# Reading a nanobody interface, mutant by mutant

A cysteine sits among leucines and arginines on one face of the target, a ferrous iron transporter FeoA-like domain-containing protein from Eubacteriales. The binder designed against this face is a nanobody (VHH). Every structure here is modeled, and every verdict on binding is a prediction drawn from those models, not a measurement.

Target sequence: MVLPLSHIPPASDARIIWIASEPARREKLARQGFIPDEAVHCVCRSLRRRLFLFRVRGRLILLPRKLAGEIFAEIQR

Starting nanobody: EVQLLESGGGLVQPGGSLRLSCAASGFTISKSIMSWVRQAPGKGPEWVSGISAGDGPSWYADSVKGRFTISRDNSKNTLYLQMNSLRAEDTAVYYCARFVRIGEWWALEYRGQGTLVTVSS

Co-folded model of the target and the binder:
Amino acid sequence: MVLPLSHIPPASDARIIWIASEPARREKLARQGFIPDEAVHCVCRSLRRRLFLFRVRGRLILLPRKLAGEIFAEIQR
Amino acid sequence: EVQLLESGGGLVQPGGSLRLSCAASGFTISKSIMSWVRQAPGKGPEWVSGISAGDGPSWYADSVKGRFTISRDNSKNTLYLQMNSLRAEDTAVYYCARFVRIGEWWALEYRGQGTLVTVSS
Repeated sequence: MVLPLSHIPPASDARIIWIASEPARREKLARQGFIPDEAVHCVCRSLRRRLFLFRVRGRLILLPRKLAGEIFAEIQR
Repeated sequence: EVQLLESGGGLVQPGGSLRLSCAASGFTISKSIMSWVRQAPGKGPEWVSGISAGDGPSWYADSVKGRFTISRDNSKNTLYLQMNSLRAEDTAVYYCARFVRIGEWWALEYRGQGTLVTVSS
């Protein structure tokens, strides 16, 4: 099942399928490792689901809900 | 210049308690998203706890929830981690860190040398 990163449960691993962000934002996200086929781990989400913490390529990245909603991934459970 | 200076680590028995401190300079700690990250020997960094800017909430990794408490003292520009019911698996170098804004998101940044916590009988 492919879901936005904002809907991936905490403590879950996923594989990025595509990024719906506009081209300039997609390029910046790609530099951080958010690219198709890249593994991403959802570490936690903040209260009220405003901020989402991911591990990608060994780095911890905190995304706001809008951006997490633009990145689509498949859960690897 | 941004500096983070961790202290308060040491040797403690299982079940014991420690309070870590992180003195910050070059920025206002209450206006930043702050966190504690730890690194055990031979392992990669593990996020432990974070605290929002202002009066916002704190949150914790499941492995420490209920045992650790993050807090800050704005008058001293200092971040704290109260660690209770310590276990051997809590042994690590603990780093104070600030999330740095990168355009539309934040990335975690290490700024100190860390403070060693050893939990051993």

Residues are numbered sequentially along each chain, without an antibody numbering scheme. In the starting model, the nanobody's CDR3 loop lies along the target's strand around L60 to L63 and reaches the neighboring helices. Framework residue W47 rests on the target's V43, C44, L53 and L60, while CDR2 sits beside the target's loop from S46 to R50.

Each mutant is made from the current lead and compared with it, beginning with the starting design. All mutations are in the nanobody.

## 1. E104I

Q: What happens when E104I puts an isoleucine in place of a CDR3 glutamate?

A: The mutant comes out far behind in the prediction. In the starting design, E104 lies against the target's R25, a helix residue, and forms a salt bridge with it. With I104, the model cannot place the nanobody reliably. Isoleucine has no charge to pair with arginine, so losing that pairing is a likely cause.

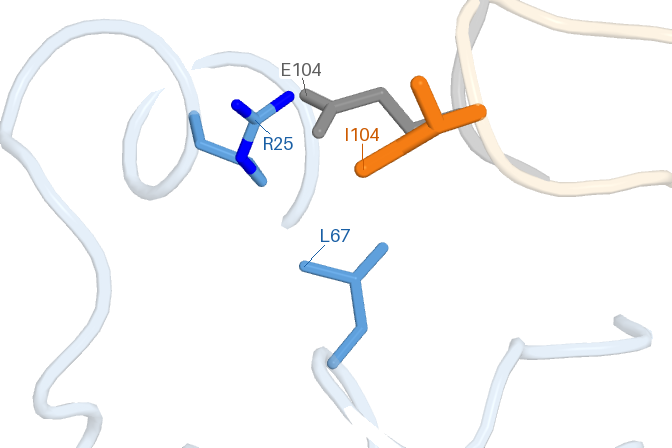
E104I beside the target's R25 and L67, with the old side chain in gray, the new one in orange and target residues in blue. Each close-up shows one of several predicted models, with close polar atoms joined by dashes; the description keeps to bonds found in a majority of the models.

## 2. W59Y + E104I

Q: How does E104I fare together with W59Y in CDR2?

A: The prediction puts this pair far behind, and the starting design remains the current lead. Before the change, W59 only grazes the target's C44, while E104 pairs with the target's R25. Afterward, no dependable binding arrangement emerges. Since E104I causes a large setback alone, this says little about Y59, except that it does not make up the loss.

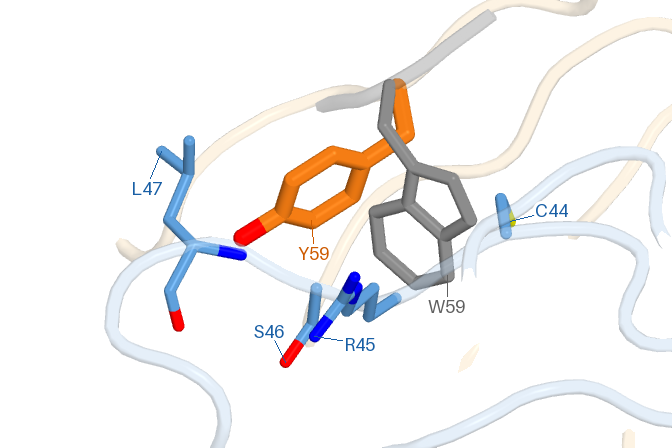
W59Y, with the mutant laid onto the earlier design's pose, near the target's C44, R45, S46 and L47.

## 3. P57D

Q: What does P57D, a change from proline to aspartate in CDR2, do?

A: It comes out ahead in the prediction and becomes the current lead. P57 rests against L47 in the target's loop, whereas D57 hardly reaches it, so the contacts do not explain the gain. One possibility is that a negative charge suits this loop, which also carries R48 and R50, although D57 shows no salt bridge in this model.

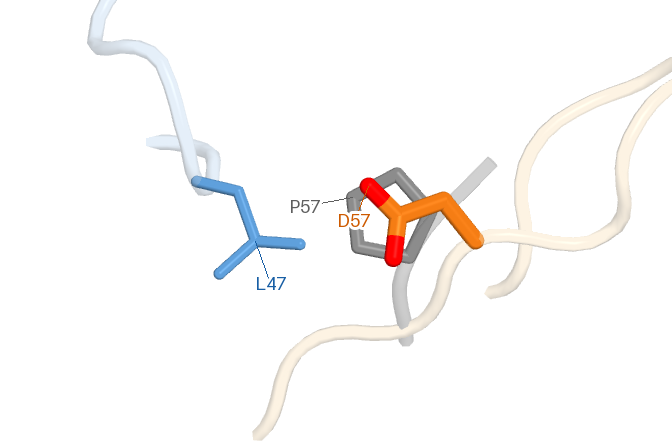
P57D next to the target's L47.

## 4. E104W + W106F

Q: What follows from making E104W + W106F together in CDR3?

A: The mutant lands far behind in the prediction, and neither mutation is kept. W104 lies against the target's R25 and K28 but cannot form the glutamate's salt bridge. F106 retains the tryptophan's contacts with the target's L51 and L62, including the backbone hydrogen bond to L62.

Further along CDR3, L108 loses both its packing and its backbone hydrogen bond with the target's L60. The missing charge, the smaller ring or both may shift the loop, and their effects cannot be separated here.

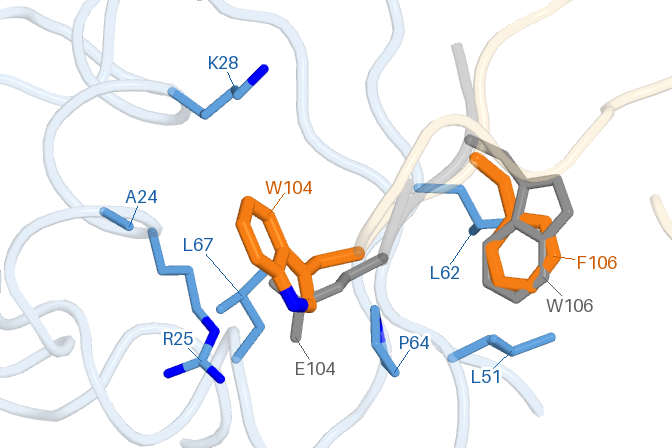
E104W + W106F among the target's R25, K28, L51, L62, P64 and L67.

## 5. S30R

Q: Does S30R, which brings an arginine into CDR1, make a difference?

A: It finishes about level in the prediction, so the current lead keeps S30. Neither the serine nor the arginine makes lasting contact with the target, which probably explains why such a large change in size and charge is tolerated.

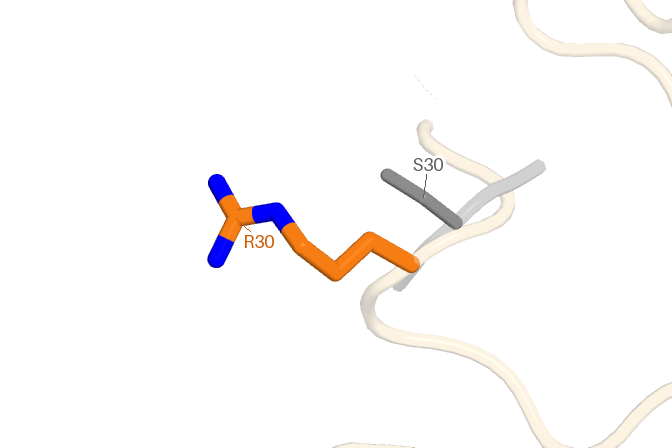
S30R, with no target residue close enough to be drawn.

## 6. W106T

Q: How does the design respond to W106T in CDR3?

A: It falls far behind in the prediction. W106 covers the target's L51 and L62, and its backbone hydrogen-bonds to the backbone of L62. With T106, the nanobody's placement becomes uncertain. Threonine has the same backbone groups but offers much less nonpolar surface, which suggests that the ring's packing helps hold the two backbones together.

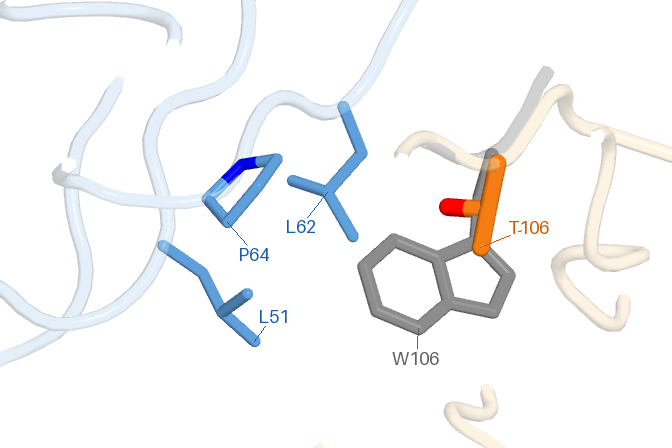
W106T with the target's L51, L62 and P64.

## 7. L108Y

Q: What if L108Y exchanges a CDR3 leucine for tyrosine?

A: In the prediction, this mutant ends up far behind the current lead. L108 meets the target's L60 through packing and a hydrogen bond between their backbones. The Y108 version yields no trustworthy model of the complex. A longer, rigid ring with a polar tip may fit poorly where the chains run so close.

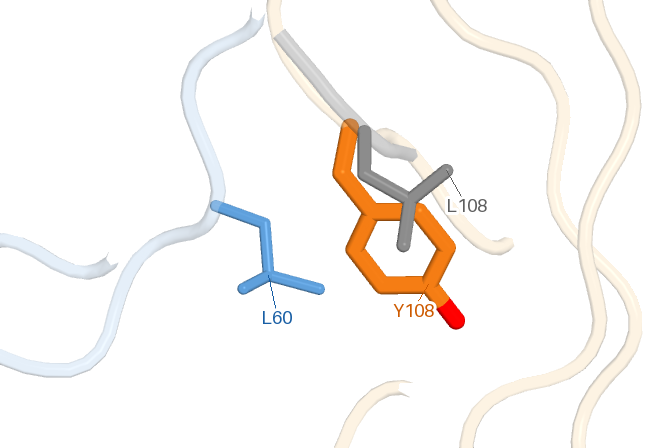
L108Y beside the target's L60.

## 8. D57M

Q: Where does D57M, a methionine in place of the CDR2 aspartate, leave the design?

A: Far behind in the prediction, so D57 stays. Both side chains merely brush the target's L47, but in the mutant the nanobody's nearby W59 no longer rests on the target's S46. That modest change hardly accounts for so large a drop. The result is consistent with a preference for negative charge beside this arginine-bearing loop.

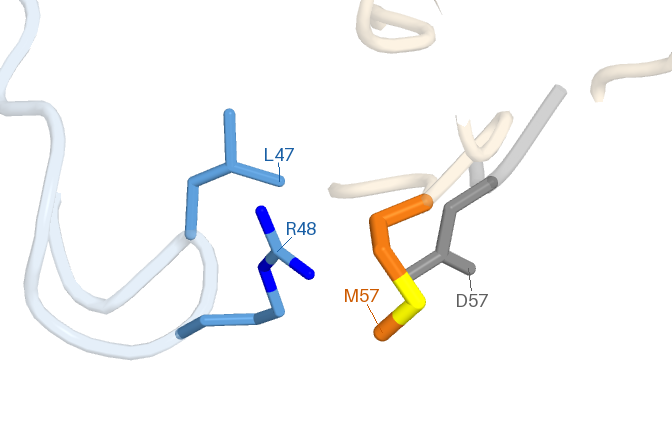
D57M near the target's L47 and R48.

## 9. D57W + W105V

Q: What comes of D57W + W105V, adding a tryptophan to CDR2 and removing one from CDR3?

A: The combination comes out far behind in the prediction. W57 lies against the target's R48 and R50, where D57 only skims L47. Meanwhile, V105 keeps the contacts that W105 makes with the target's Q32, I61 and L63, but loses those with K28, L29 and L67.

Valine appears too short to span the space between the target's strand and helices. Either that or the lost charge at position 57 could drive the result, and the added CDR2 packing does not compensate.

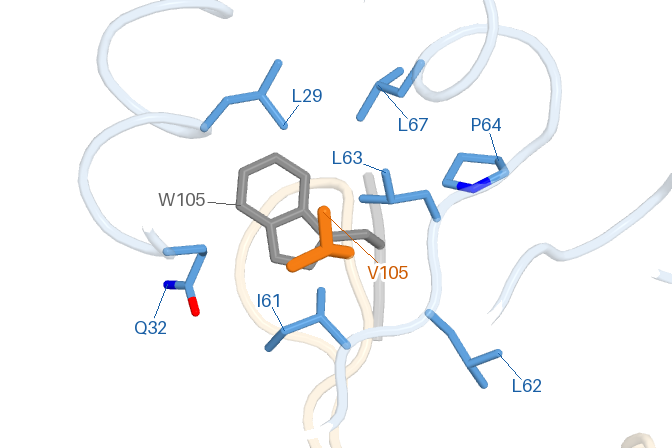
W105V amid the target's L29, Q32, I61, L63 and L67.

## 10. F99V

Q: What is the effect of F99V near the start of CDR3?

A: The prediction places it far behind. F99 presses on L53 and L62, which lie in the target's strands, and with V99 the model settles on no convincing complex. Both side chains are hydrophobic, so the position seems to need the reach or broad face of the ring as well.

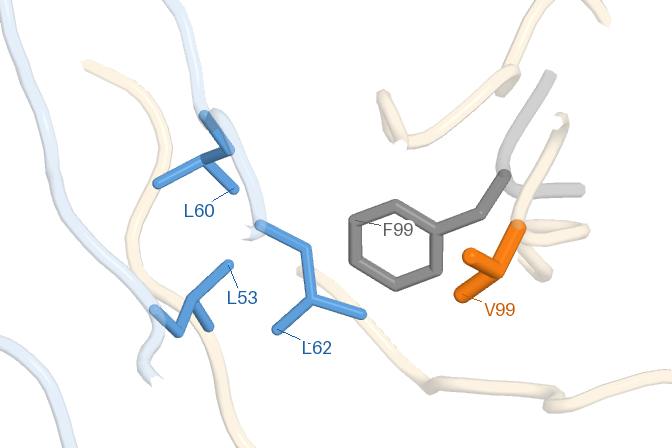
F99V with the target's L53, L60 and L62.

## 11. W105G

Q: How does W105G, a glycine in the middle of CDR3, compare?

A: It trails far behind in the prediction. W105 nestles among the target's helix residues K28, L29, Q32 and L67 and strand residues I61 and L63. With G105, the nanobody has no well-defined position on the target. Glycine presumably leaves that hollow empty and may also loosen the loop.

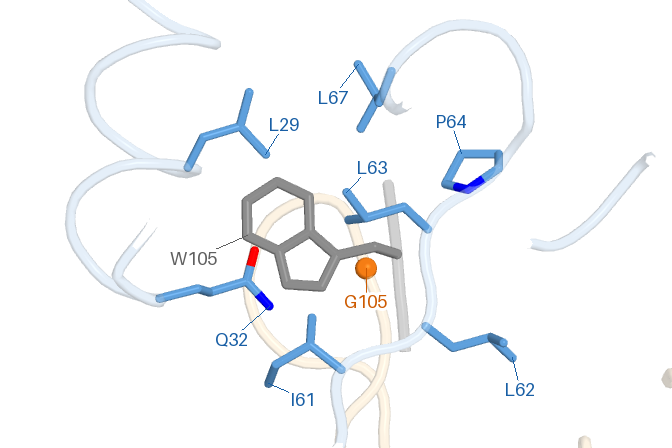
W105G near the target's L29, Q32, I61, L63 and L67.

## 12. W105D

Q: And W105D, an aspartate at the same position?

A: This mutant also comes out far behind in the prediction. The tryptophan's broad packing gives way to a complex that cannot be modeled with confidence. Aspartate could in principle pair with the target's K28, but much of the surrounding surface is leucine and isoleucine. As with valine and glycine, too little nonpolar bulk is a plausible problem, and burying a charge would add to it.

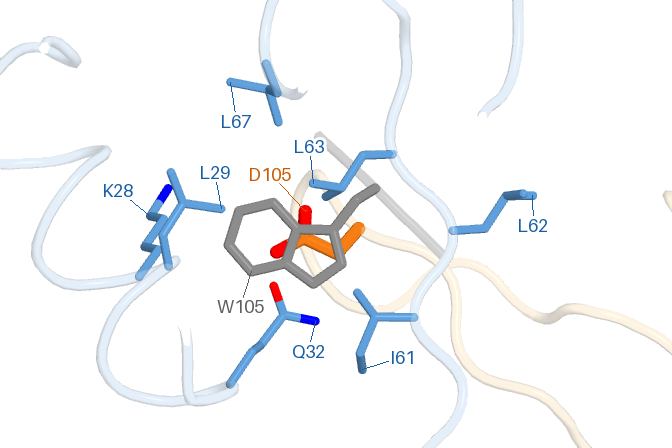
W105D among the target's K28, L29, Q32, I61, L63 and L67.

## 13. A107V

Q: What happens when A107V replaces a CDR3 alanine with valine?

A: The mutant moves ahead in the prediction, and the current lead now carries P57D + A107V. A107 makes only glancing contact with the target's L60 and I61, whereas V107 sits against I61. The nanobody's W105 also gains a hydrogen bond to the target's Q32.

Valine's extra methyl groups probably fill a small gap. Its branched shape also favors an extended backbone, which may suit a residue whose neighbors both hydrogen-bond to a target strand.

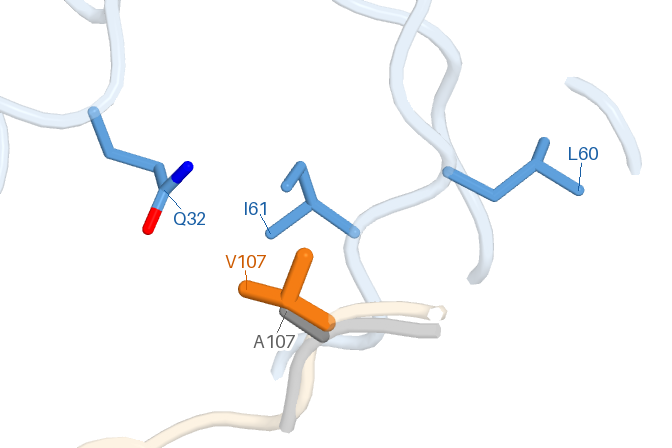
A107V beside the target's Q32, L60 and I61.

## 14. W59Y + E104Y

Q: How does W59Y + E104Y, with a new tyrosine in both CDR2 and CDR3, turn out?

A: It drops far behind in the prediction and is set aside. W59 contacts the target's S46 and L51, while Y59 keeps only S46. Y104 gives up the salt bridge and just skirts the target's R25, K28, P64 and L67. Elsewhere in CDR3, W105 loses its hydrogen bond to the target's Q32, and V107 comes away from the target's I61.

The outcome fits the other replacements of E104, though the smaller ring at position 59 may share the blame.

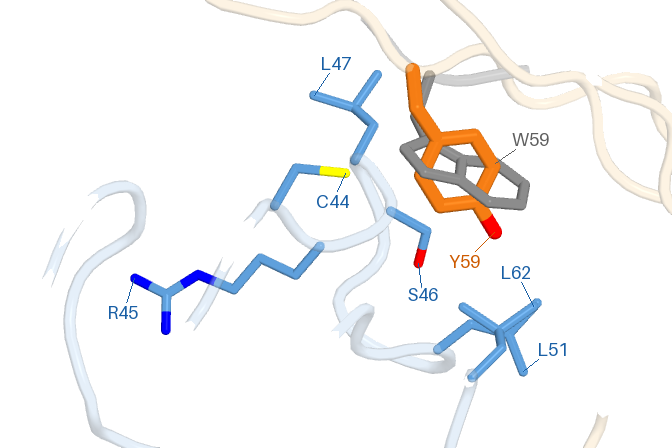
W59Y with the target's C44, R45, S46, L47, L51 and L62.

## 15. S30R + S52D

Q: What results from S30R + S52D, an arginine in CDR1 and an aspartate in CDR2?

A: This pair comes out ahead in the prediction, and both mutations join the current lead. Position 30 still makes no lasting target contact. S52 makes none either, but D52 forms a salt bridge with the target's R50, and the nanobody's D55 and D57 now pair with that arginine too. W59 gains packing against the target's C44, while W105 loses its hydrogen bond to the target's Q32.

Because S30R alone changes little in mutant 5, S52D is the likelier source of the gain. It appears to complete an acidic cluster around the target's R50.

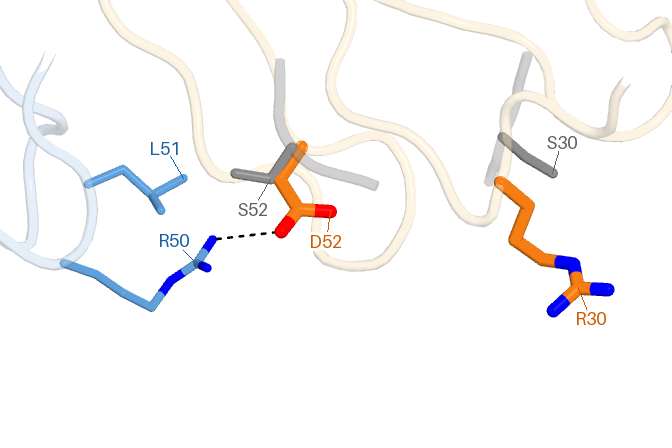
S30R + S52D, with the target's R50 and L51 drawn.

## 16. D57A

Q: What does D57A do in this version of CDR2?

A: It comes out behind in the prediction, so the current lead keeps D57. Alanine still touches the target's R48 as aspartate does, but the salt bridge to R50 is gone. The nanobody's D52 and D55 lose their bridges to that arginine as well, and W59 loses contact with the target's R45. The aspartates seem to work together, so that removing one unsettles the rest.

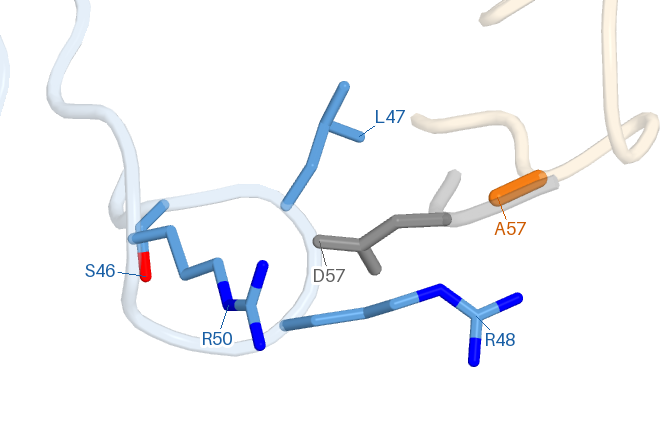
D57A near the target's S46, L47, R48 and R50.

## The resulting design

The best design overall is mutant 15, which carries S30R + S52D + P57D + A107V. It comes out far ahead of the starting nanobody in the prediction, and its interface is modeled with confidence.

Final nanobody: EVQLLESGGGLVQPGGSLRLSCAASGFTIRKSIMSWVRQAPGKGPEWVSGIDAGDGDSWYADSVKGRFTISRDNSKNTLYLQMNSLRAEDTAVYYCARFVRIGEWWVLEYRGQGTLVTVSS

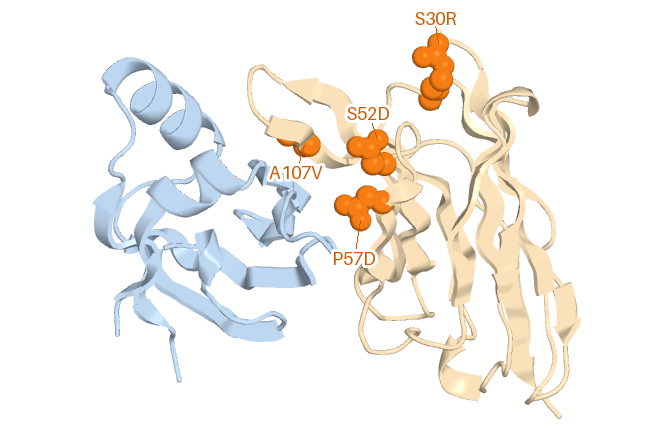
The whole final complex, with the target in pale blue, the nanobody in pale orange and the side chains that differ from the start as orange spheres.

## What does this target want from a binder?

The predictions favor a hydrophobic CDR3 laid along the target's strand, with backbone hydrogen bonds from W106 and L108 to the target's L62 and L60, respectively. Large aromatic side chains suit this surface: F99 covers the target's L53 and L62, W106 covers its L51 and L62, and W105 fills the space between its strand and helices. Aliphatic residues are favored just after them, with valine at 107 and leucine at 108. The nanobody's I33, W47 and W59 add packing, though no mutant tests any of them alone.

Around that core, the predictions favor acidic side chains facing the target's arginines. E104 pairs with the target's R25, while D52, D55 and D57 gather around its R50, with D55 also reaching its R48. Nanobody position 30 accepts either serine or arginine.

The changes to avoid, on these predictions, are removing the negative charge at 57 or 104, replacing the rings at 99, 105 or 106 with small side chains, and putting tyrosine at 108.